# Reading the interface of a minibinder for tagatose 1,6-diphosphate aldolase

The binder covers a surface of tagatose 1,6-diphosphate aldolase from Bacillota where a β-strand runs beside a group of helices. It lays its own strand along the target's, and rests its helices against the neighbouring side chains. Every structure and binding outcome here comes from computational prediction, with nothing measured in an assay.

Target sequence: MTYDAAIANNHTKEFALKKPHKVNNAMKEFSNECYGVDVLKVEVPVNMEFVEGYATKEIAYTQEEAFGYFKEQSQSTNCPFIFLSAGVSADMFQETLRFAKKAGSAFNGVLCGRATWAEAVEVFVTEGEKAAREWMRIQGRKHIESLNEVLNETATSLRS

Starting binder: VRDLAYLLVFDLTPTDNPEINRILARLVEFFLEALDDGPFSDEEREAVKRSLQDSLARFREDES

This is the structural model for those sequences.
């Protein structure tokens, strides 16, 4: 029997195996309450660090299984939904969006939270305000341009 | 390339650390400066700017 209290550490295989069911069950429940122009803010339904082809340690999902979880999530709602970007690097998040598109997920966008700013904060703390401003103007903008390009290739339009 | 209306939302909330909050507020200001040169459509740019401005306001209220 898996020790569920120990799964509070979200970087374990045990947590990764349970994540799709938790995320997709919540998706179904929230979809029953979606009205009008509501947009669901949802987690990615797998931990990509445990997906075949992306994992460096343990594999919790074959690629086919992971594709299935993204497709199931998307099919469980008629509401627009966007992915939260927490818990992974910027590069991995962008690759996750490409994976989701390949799986047939009809996600409509992304939400960038505090983790998105972590690198800029590090620059500010270690190199000072002037360096951070320059970093934002060059590296920060370049990062956002890359994310925007990925979204143009992967996200489903909200326009009618 | 077709115009697509997808959502790119920035949502930033204050932390327990006032010094980190001050840094984050400055970084949001720097990002707002950079957005004028970015590759966003006018609609996308305005939505992103509003979410960033809302975040910045939360940091200033938290200081009082």
């Amino acid at each position: 029997m898996t020790y569920d209290a120990a799964i509070a550490n979200n970087h374990t295989k045990e947590f990764a195996l349970k994540k799709p069911h938790k995320v997709n069950n919540a998706m179904k429940e929230f979809s029953n309450e979606c009205y009008g122009v509501d947009v669901l803010k949802v987690e990615v339904p797998v931990n990509m660090e445990f997906v075949e082809g992306y994992a460096t340690k343990e594999i919790a999902y074959t690629q086919e299984e992971a594709f299935g979880y993204f497709k199931e999530q998307s099919q469980s709602t008629n509401c627009p939904f966007i992915f939260l970007s927490a818990g992974v690097s910027a590069d991995m998040f962008q690759e996750t969006l490409r994976f989701a598109k390949k799986a047939g997920s009809a996600f409509n966008g992304v939400l960038c939270g505090r983790a998105t700013w972590a690198e800029a904060v590090e620059v500010f703390v270690t190199e000072g305000e002037k360096a951070a401003r320059e970093w934002m103007r060059i590296q920060g903008r370049k990062h956002i341009e890359s994310l925007n390009e990925v979204l143009n290739e992967t996200a489903t339009s909200l326009r009618s | 390339v077709r115009d697509l209306a997808y959502l790119l939302v920035f949502d930033l909330t204050p932390t327990d650390n006032p010094e980190i909050n001050r840094i984050l507020a400055r970084l949001v200001e720097f990002f707002l400066e950079a957005l004028d040169d970015g590759p966003f459509s006018d609609e996308e740019r305005e939505a992103v700017k509003r979410s960033l401005q809302d975040s910045l306001a939360r940091f200033r209220e938290d200081e009082s």

Each variant is built on the best design so far, the incumbent, and compared with it. All swaps are in the 64-residue binder. Residues numbered above 64 belong to the target, and lower numbers to the binder unless stated otherwise.

## L27I

Leu27, in the binder's first helix, packs against the target's Trp117, Ala120, Val121 and Met136. Does L27I damage predicted binding?

It doesn't; binding is stable, and the incumbent stays. Ile27 trades Val121 for Phe124 and keeps the other partners. This hydrophobic patch seems to accept either shape of side chain.

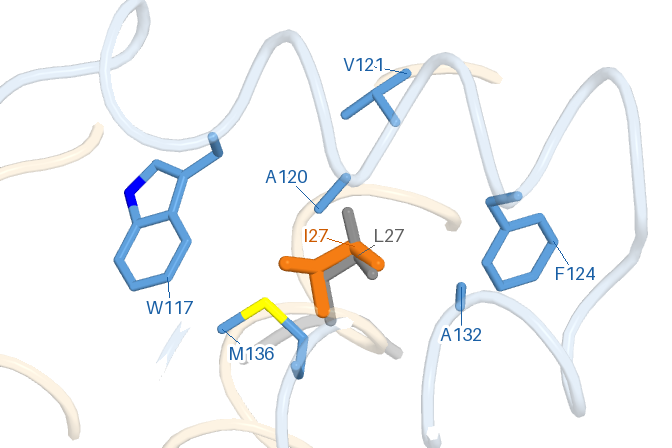
L27I beside Trp117, Ala120, Val121, Phe124 and Met136, with the old side chain gray, the new one orange and target residues blue. Each close-up shows one of several predicted models, with close polar atoms joined by dashes; a bond that most other predictions lack is treated as absent in the text.

## R26Q+L27A

Arg26 forms a salt bridge with the target's Glu129, while Leu27 sits on the patch around Trp117. Is R26Q+L27A expected to increase affinity?

No; a decrease is expected. The binder shifts, Gln26 only grazes Phe124, and Ala27 packs on Phe124 alone. Losing the charge pair, the hydrophobic bulk or both could be responsible.

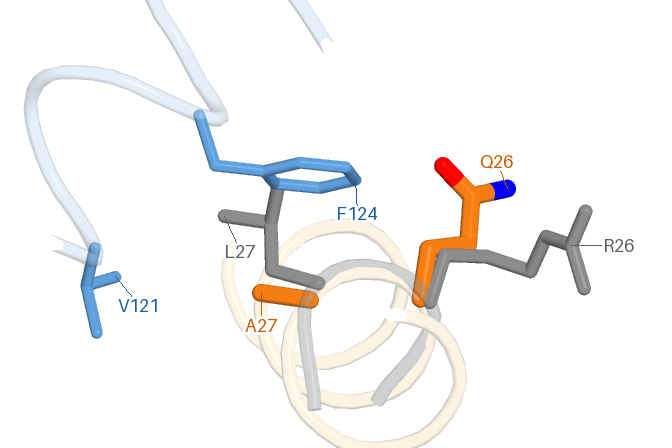
R26Q+L27A near Val121 and Phe124, with the old binder laid onto the new pose.

## I20A+R26W

Ile20, also in the first helix, lightly brushes Val121, and Arg26 pairs with Glu129. Where does I20A+R26W land relative to the incumbent?

Below it, with no reliable pose predicted. Tryptophan cannot form the salt bridge, and both variants lacking Arg26 fall behind. That hints at a useful charge, though each carries a second swap.

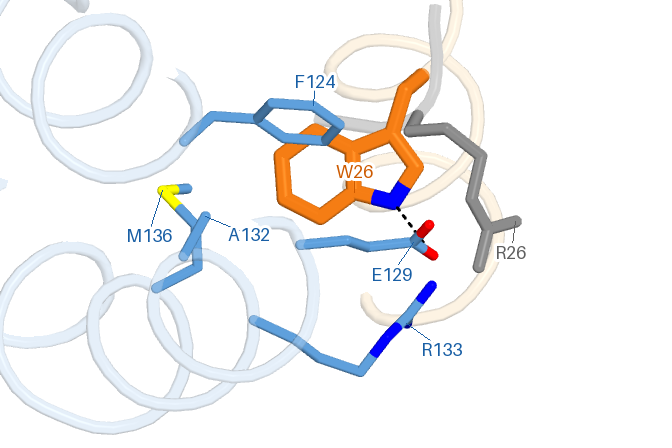
R26W with Phe124, Glu129, Arg133 and Met136.

## V9Y+I23N

Val9, on the binder's strand, packs on Ile82 and Leu111 and makes backbone hydrogen bonds with Val110 and Cys112. Ile23 rests on Val121 and Phe124. Does V9Y+I23N damage predicted binding?

It does, severely, and the binder cannot be placed with confidence. Tyrosine may crowd the strand pairing, or asparagine may be too polar for its hydrophobic neighbours.

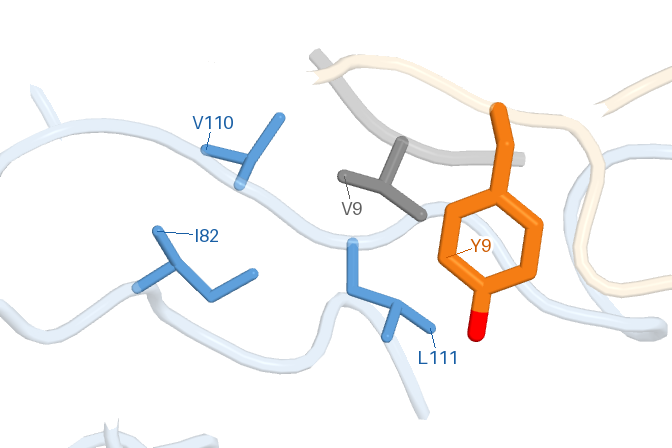
V9Y near Ile82, Val110 and Leu111, with the variant laid onto the earlier design's pose.

## A5Q+Y6I

In the loop before the strand, Ala5 makes a backbone hydrogen bond with Leu158. Tyr6 hydrogen-bonds to Asn148 and packs on it, Leu151, Asn152 and Ala155. Is A5Q+Y6I expected to increase affinity?

No; little change is expected, and neither swap is kept. Gln5 retains the Leu158 bond and adds one involving the backbone with Ser157, while Ile6 holds only Leu151 and Ala155. Either the tyrosine's polar contacts are dispensable or the gains offset them.

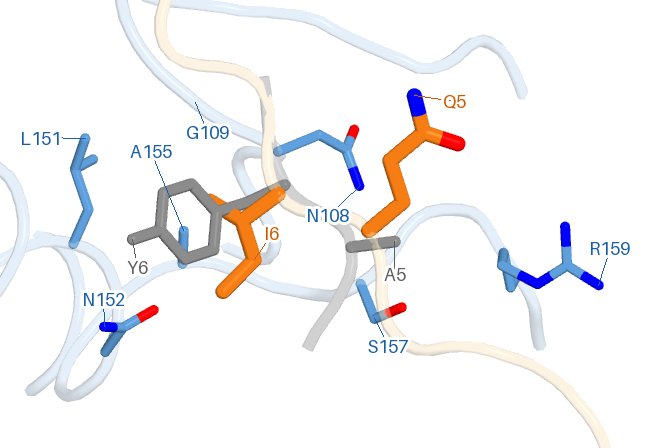
A5Q+Y6I with Leu151, Asn152, Ala155 and Ser157.

## F31Q

Phe31, in the first helix, packs against Trp117, Met136 and Ile144. Where does F31Q land in the predictions?

Above the incumbent, which it replaces. Gln31 keeps Met136 and Ile144 but leaves Trp117. Elsewhere Leu8 gains Leu147, Phe40 gains Glu145, and Leu24 moves from Trp117 to Arg114. A slimmer, more flexible side chain may let the surrounding interface settle better.

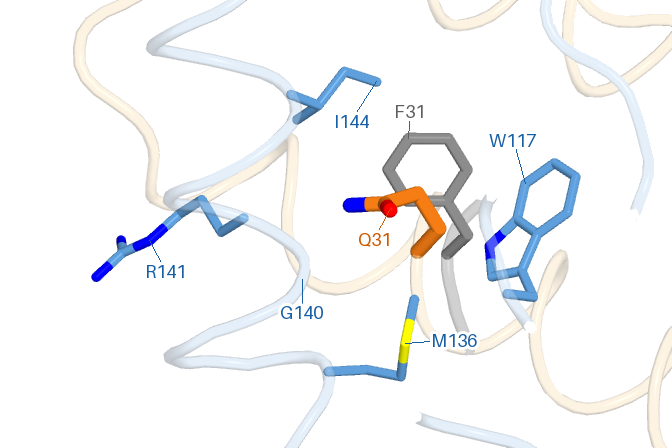
F31Q among Trp117, Met136, Gly140 and Ile144.

## L24A

In the new incumbent, Leu24 packs on Arg114 and Val121. Does L24A damage predicted binding?

It does; binding suffers greatly, and no dependable pose emerges. Alanine's methyl group probably cannot fill the space leucine occupies, leaving this part of the helix unsupported.

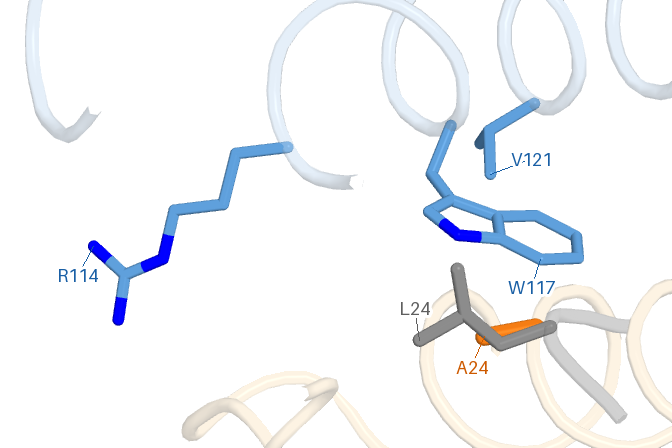
L24A near Arg114, Trp117 and Val121.

## I23L

Ile23 lies against Val121 and Phe124. Is I23L expected to increase affinity?

No; a large decrease is expected, and the pose becomes uncertain. Leucine has isoleucine's size and hydrophobicity but branches farther from the backbone, so shape probably matters here. The swap at this position might likewise account for the result of V9Y+I23N.

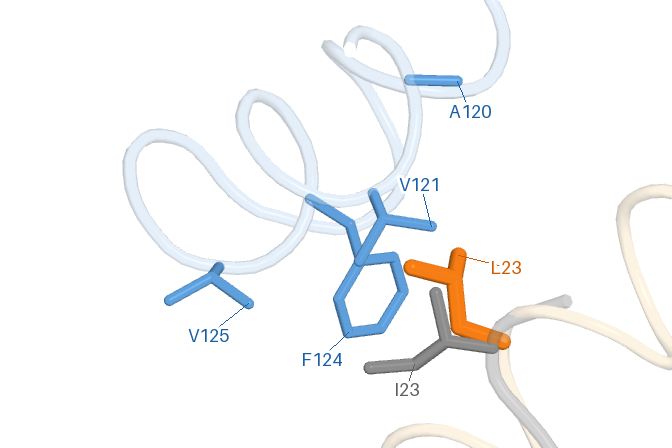
I23L with Ala120, Val121, Phe124 and Val125.

## A5M

Ala5 now packs on Ser157 as well as bonding to the backbone of Leu158. Where does A5M land in the predictions?

Below the incumbent. Met5 keeps the Leu158 bond, hydrogen-bonds with Ser157 and reaches Arg159. These contacts don't explain the drop, and length alone is a doubtful cause, since glutamine is tolerated here in A5Q+Y6I.

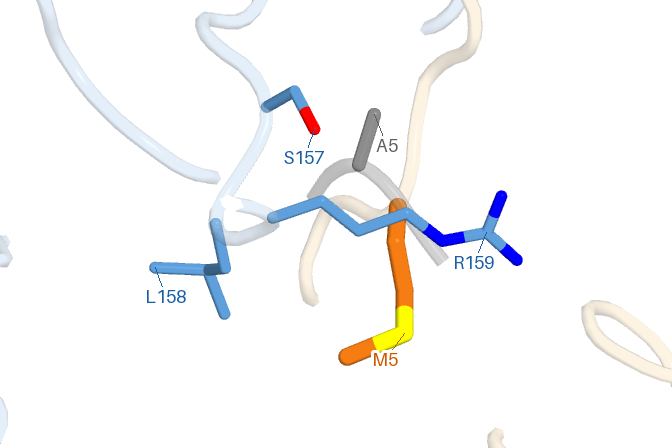
A5M beside Ser157, Leu158 and Arg159.

## A34L+F40V

Ala34, in the first helix, just skims Met136, Arg137 and Arg141. Phe40, in the following loop, packs on Ile144, Glu145 and Asn148. Does A34L+F40V damage predicted binding?

It does; binding suffers. Leu34 packs on Met136 and Arg137, but Val40 retains only Asn148. Asp37 gains a salt bridge with Arg141, while Arg26 comes close to the similarly charged Arg133. Losing the ring's coverage is a plausible cause, though neither swap is tested alone.

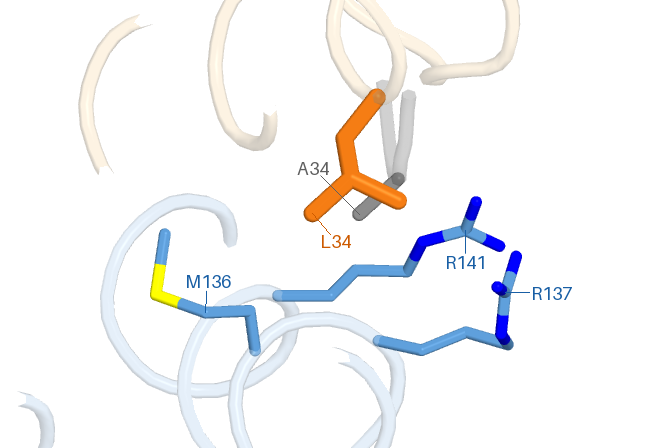
A34L with Met136, Arg137 and Arg141.

## L4K+F30L

Leu4, near the binder's N-terminus, hardly contacts Arg159. Phe30 spreads over Glu129, Ala132, Arg133 and Met136. Is L4K+F30L expected to increase affinity?

No; about the same affinity is expected, so the incumbent stays. Lys4 only grazes Ser157. Leu30 keeps Arg133 and Met136, while Arg26 now packs on Phe124 and Glu129, perhaps covering for the missing ring.

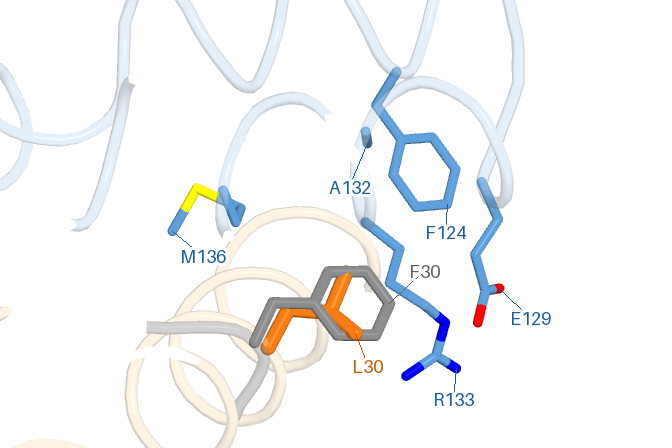
F30L with Phe124, Glu129, Ala132, Arg133 and Met136.

## L52F

Leu52, in the binder's second helix, packs on Trp117. Where does L52F land in the predictions?

Far below the incumbent. Phe52 still touches Trp117, and Glu44 loses a hydrogen bond to Asn152, which seems too little to explain so large a fall. The rigid ring may fit poorly between the binder's core and the target's tryptophan.

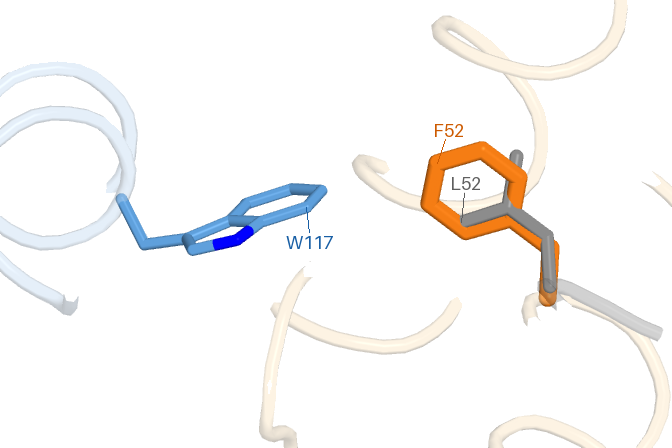
L52F against Trp117, with the old binder laid onto the new pose.

## Q31W

Gln31 packs on Met136 and Ile144. Does Q31W damage predicted binding?

It does; binding suffers. Trp31 adds Trp117 and Gly140, but Leu8 loses Leu147 and Phe40 loses Glu145 and Asn148. Both phenylalanine and tryptophan trail glutamine here, suggesting that a large ring gains local contact at the expense of the fit elsewhere.

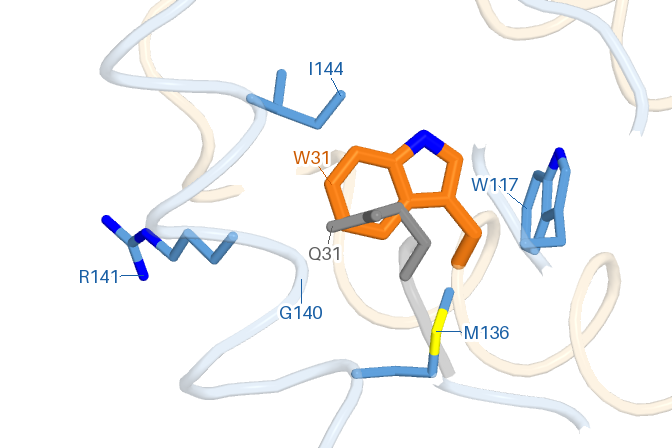
Q31W among Trp117, Met136, Gly140 and Ile144.

## V9E+P39N

Val9 packs on Ile82 and Leu111 while pairing with the target's strand. Pro39, in the loop between the binder's helices, rests on Glu145. Is V9E+P39N expected to increase affinity?

Yes, a large increase is expected, and this variant becomes the incumbent. Glu9 gives up Ile82 but keeps Leu111 and the backbone bonds to Val110 and Cys112. Asn39 makes a hydrogen bond involving the backbone with Glu145, and Gln31 gains one to Trp117.

Unlike proline, asparagine can donate hydrogen bonds, which may suit an acidic neighbour. Glutamate can lay its carbon stem on a leucine with its charge pointing away. The credit cannot be divided between the swaps.

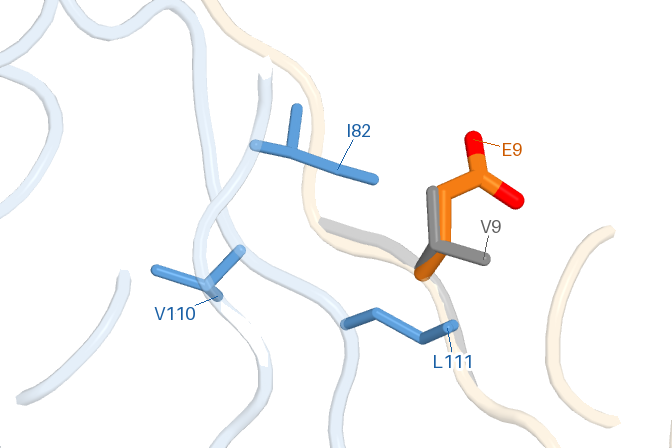
V9E beside Ile82, Val110 and Leu111.

## L4M+L12G

Leu4 makes slight contact with Arg159, and Leu12, just past the strand, packs on Arg114 and Trp117. Where does L4M+L12G land in the predictions?

Far below the incumbent, without a trustworthy pose. Glycine removes the side chain and loosens the backbone, making L12G the likelier cause, especially as position 4 accepts lysine in L4K+F30L.

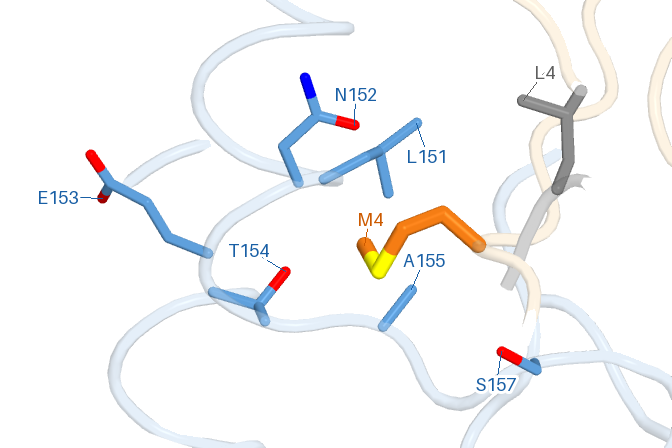
L4M near Leu151, Asn152, Ala155 and Ser157.

## A5S+F30W

Ala5 touches Ser157 and bonds to Leu158, while Phe30 covers Glu129, Ala132, Arg133 and Met136. Does A5S+F30W damage predicted binding?

It doesn't; binding is stable, and the incumbent remains. Ser5 keeps the backbone bond, and Trp30 adds Phe124 to the old ring's partners. With leucine also tolerated, position 30 appears to accept hydrophobic side chains of quite different sizes.

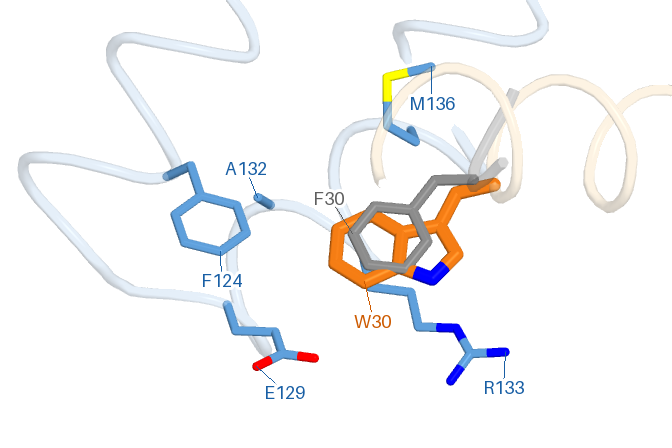
F30W with Phe124, Glu129, Ala132, Arg133 and Met136.

## L8I+V48M

Leu8, on the strand, packs on Leu147 and Leu151. Val48, in the second helix, touches Ile144. Is L8I+V48M expected to increase affinity?

No; no real change is expected, and the swaps are not kept. Ile8 adds Val110 and Asn148, and Met48 stays on Ile144, while Gln31 loses its hold on Gly140 and Ile144. Both swaps preserve hydrophobic character, and the gains and losses may cancel.

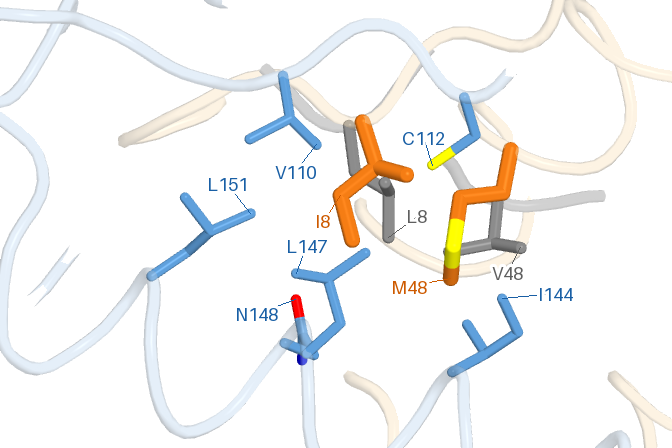
L8I+V48M with Val110, Ile144, Leu147, Asn148 and Leu151.

## D11E

Asp11, on the strand, packs on Leu111 and makes a backbone hydrogen bond with Cys112. Where does D11E land in the predictions?

On par with the incumbent, which stays. Glu11 has the same charge and the same contacts. The bond runs through the main chain, so an extra methylene probably matters little.

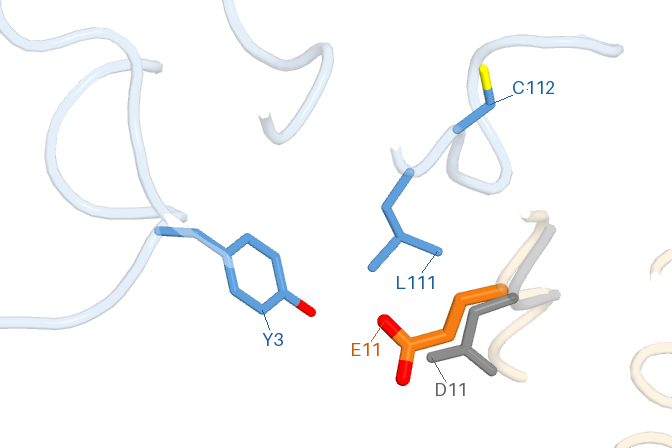
D11E beside Leu111 and Cys112.

## What this target wants from a binder

The best design carries V9E+F31Q+P39N. It is predicted to bind far better than the starting binder, with a confidently modelled interface.

Final binder: VRDLAYLLEFDLTPTDNPEINRILARLVEFQLEALDDGNFSDEEREAVKRSLQDSLARFREDES

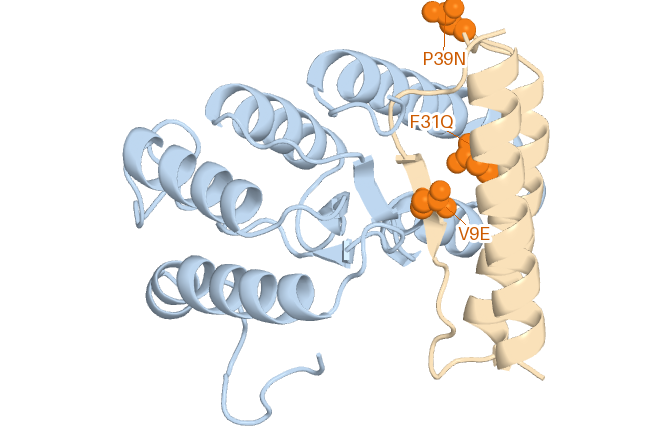
The whole final complex, with the target pale blue, the binder pale orange and the side chains that differ from the start as orange spheres.

The predictions favor a binder strand whose backbone, at Leu7, Glu9 and Asp11, pairs with the target's Asn108, Val110 and Cys112. Hydrophobic side chains flank this pairing: Leu7 on the target's Val39, Ile82 and Leu158, Leu8 on Leu147 and Leu151, and Phe10 on Cys112, Trp117 and Ile144.

Around the target's Arg114, Trp117 and Val121, they favor closely fitted aliphatic side chains: isoleucine at 23, leucine at 24 and 52, probably leucine at 12, and leucine or isoleucine at 27. Shrinking Leu24, reshaping Ile23 or making Leu52 aromatic each carries a large predicted cost. Arg26 opposite Glu129 and Phe40 over Ile144 also look worth keeping, though that evidence comes from paired swaps.

Polar residues do well in particular places: glutamine at 31, and glutamate at 9 together with asparagine at 39. Position 30 accepts varied hydrophobic side chains, and position 11 takes either acid. The predictions argue against large rings at 31 and methionine at 5, where touching more of the target comes with weaker modelled binding.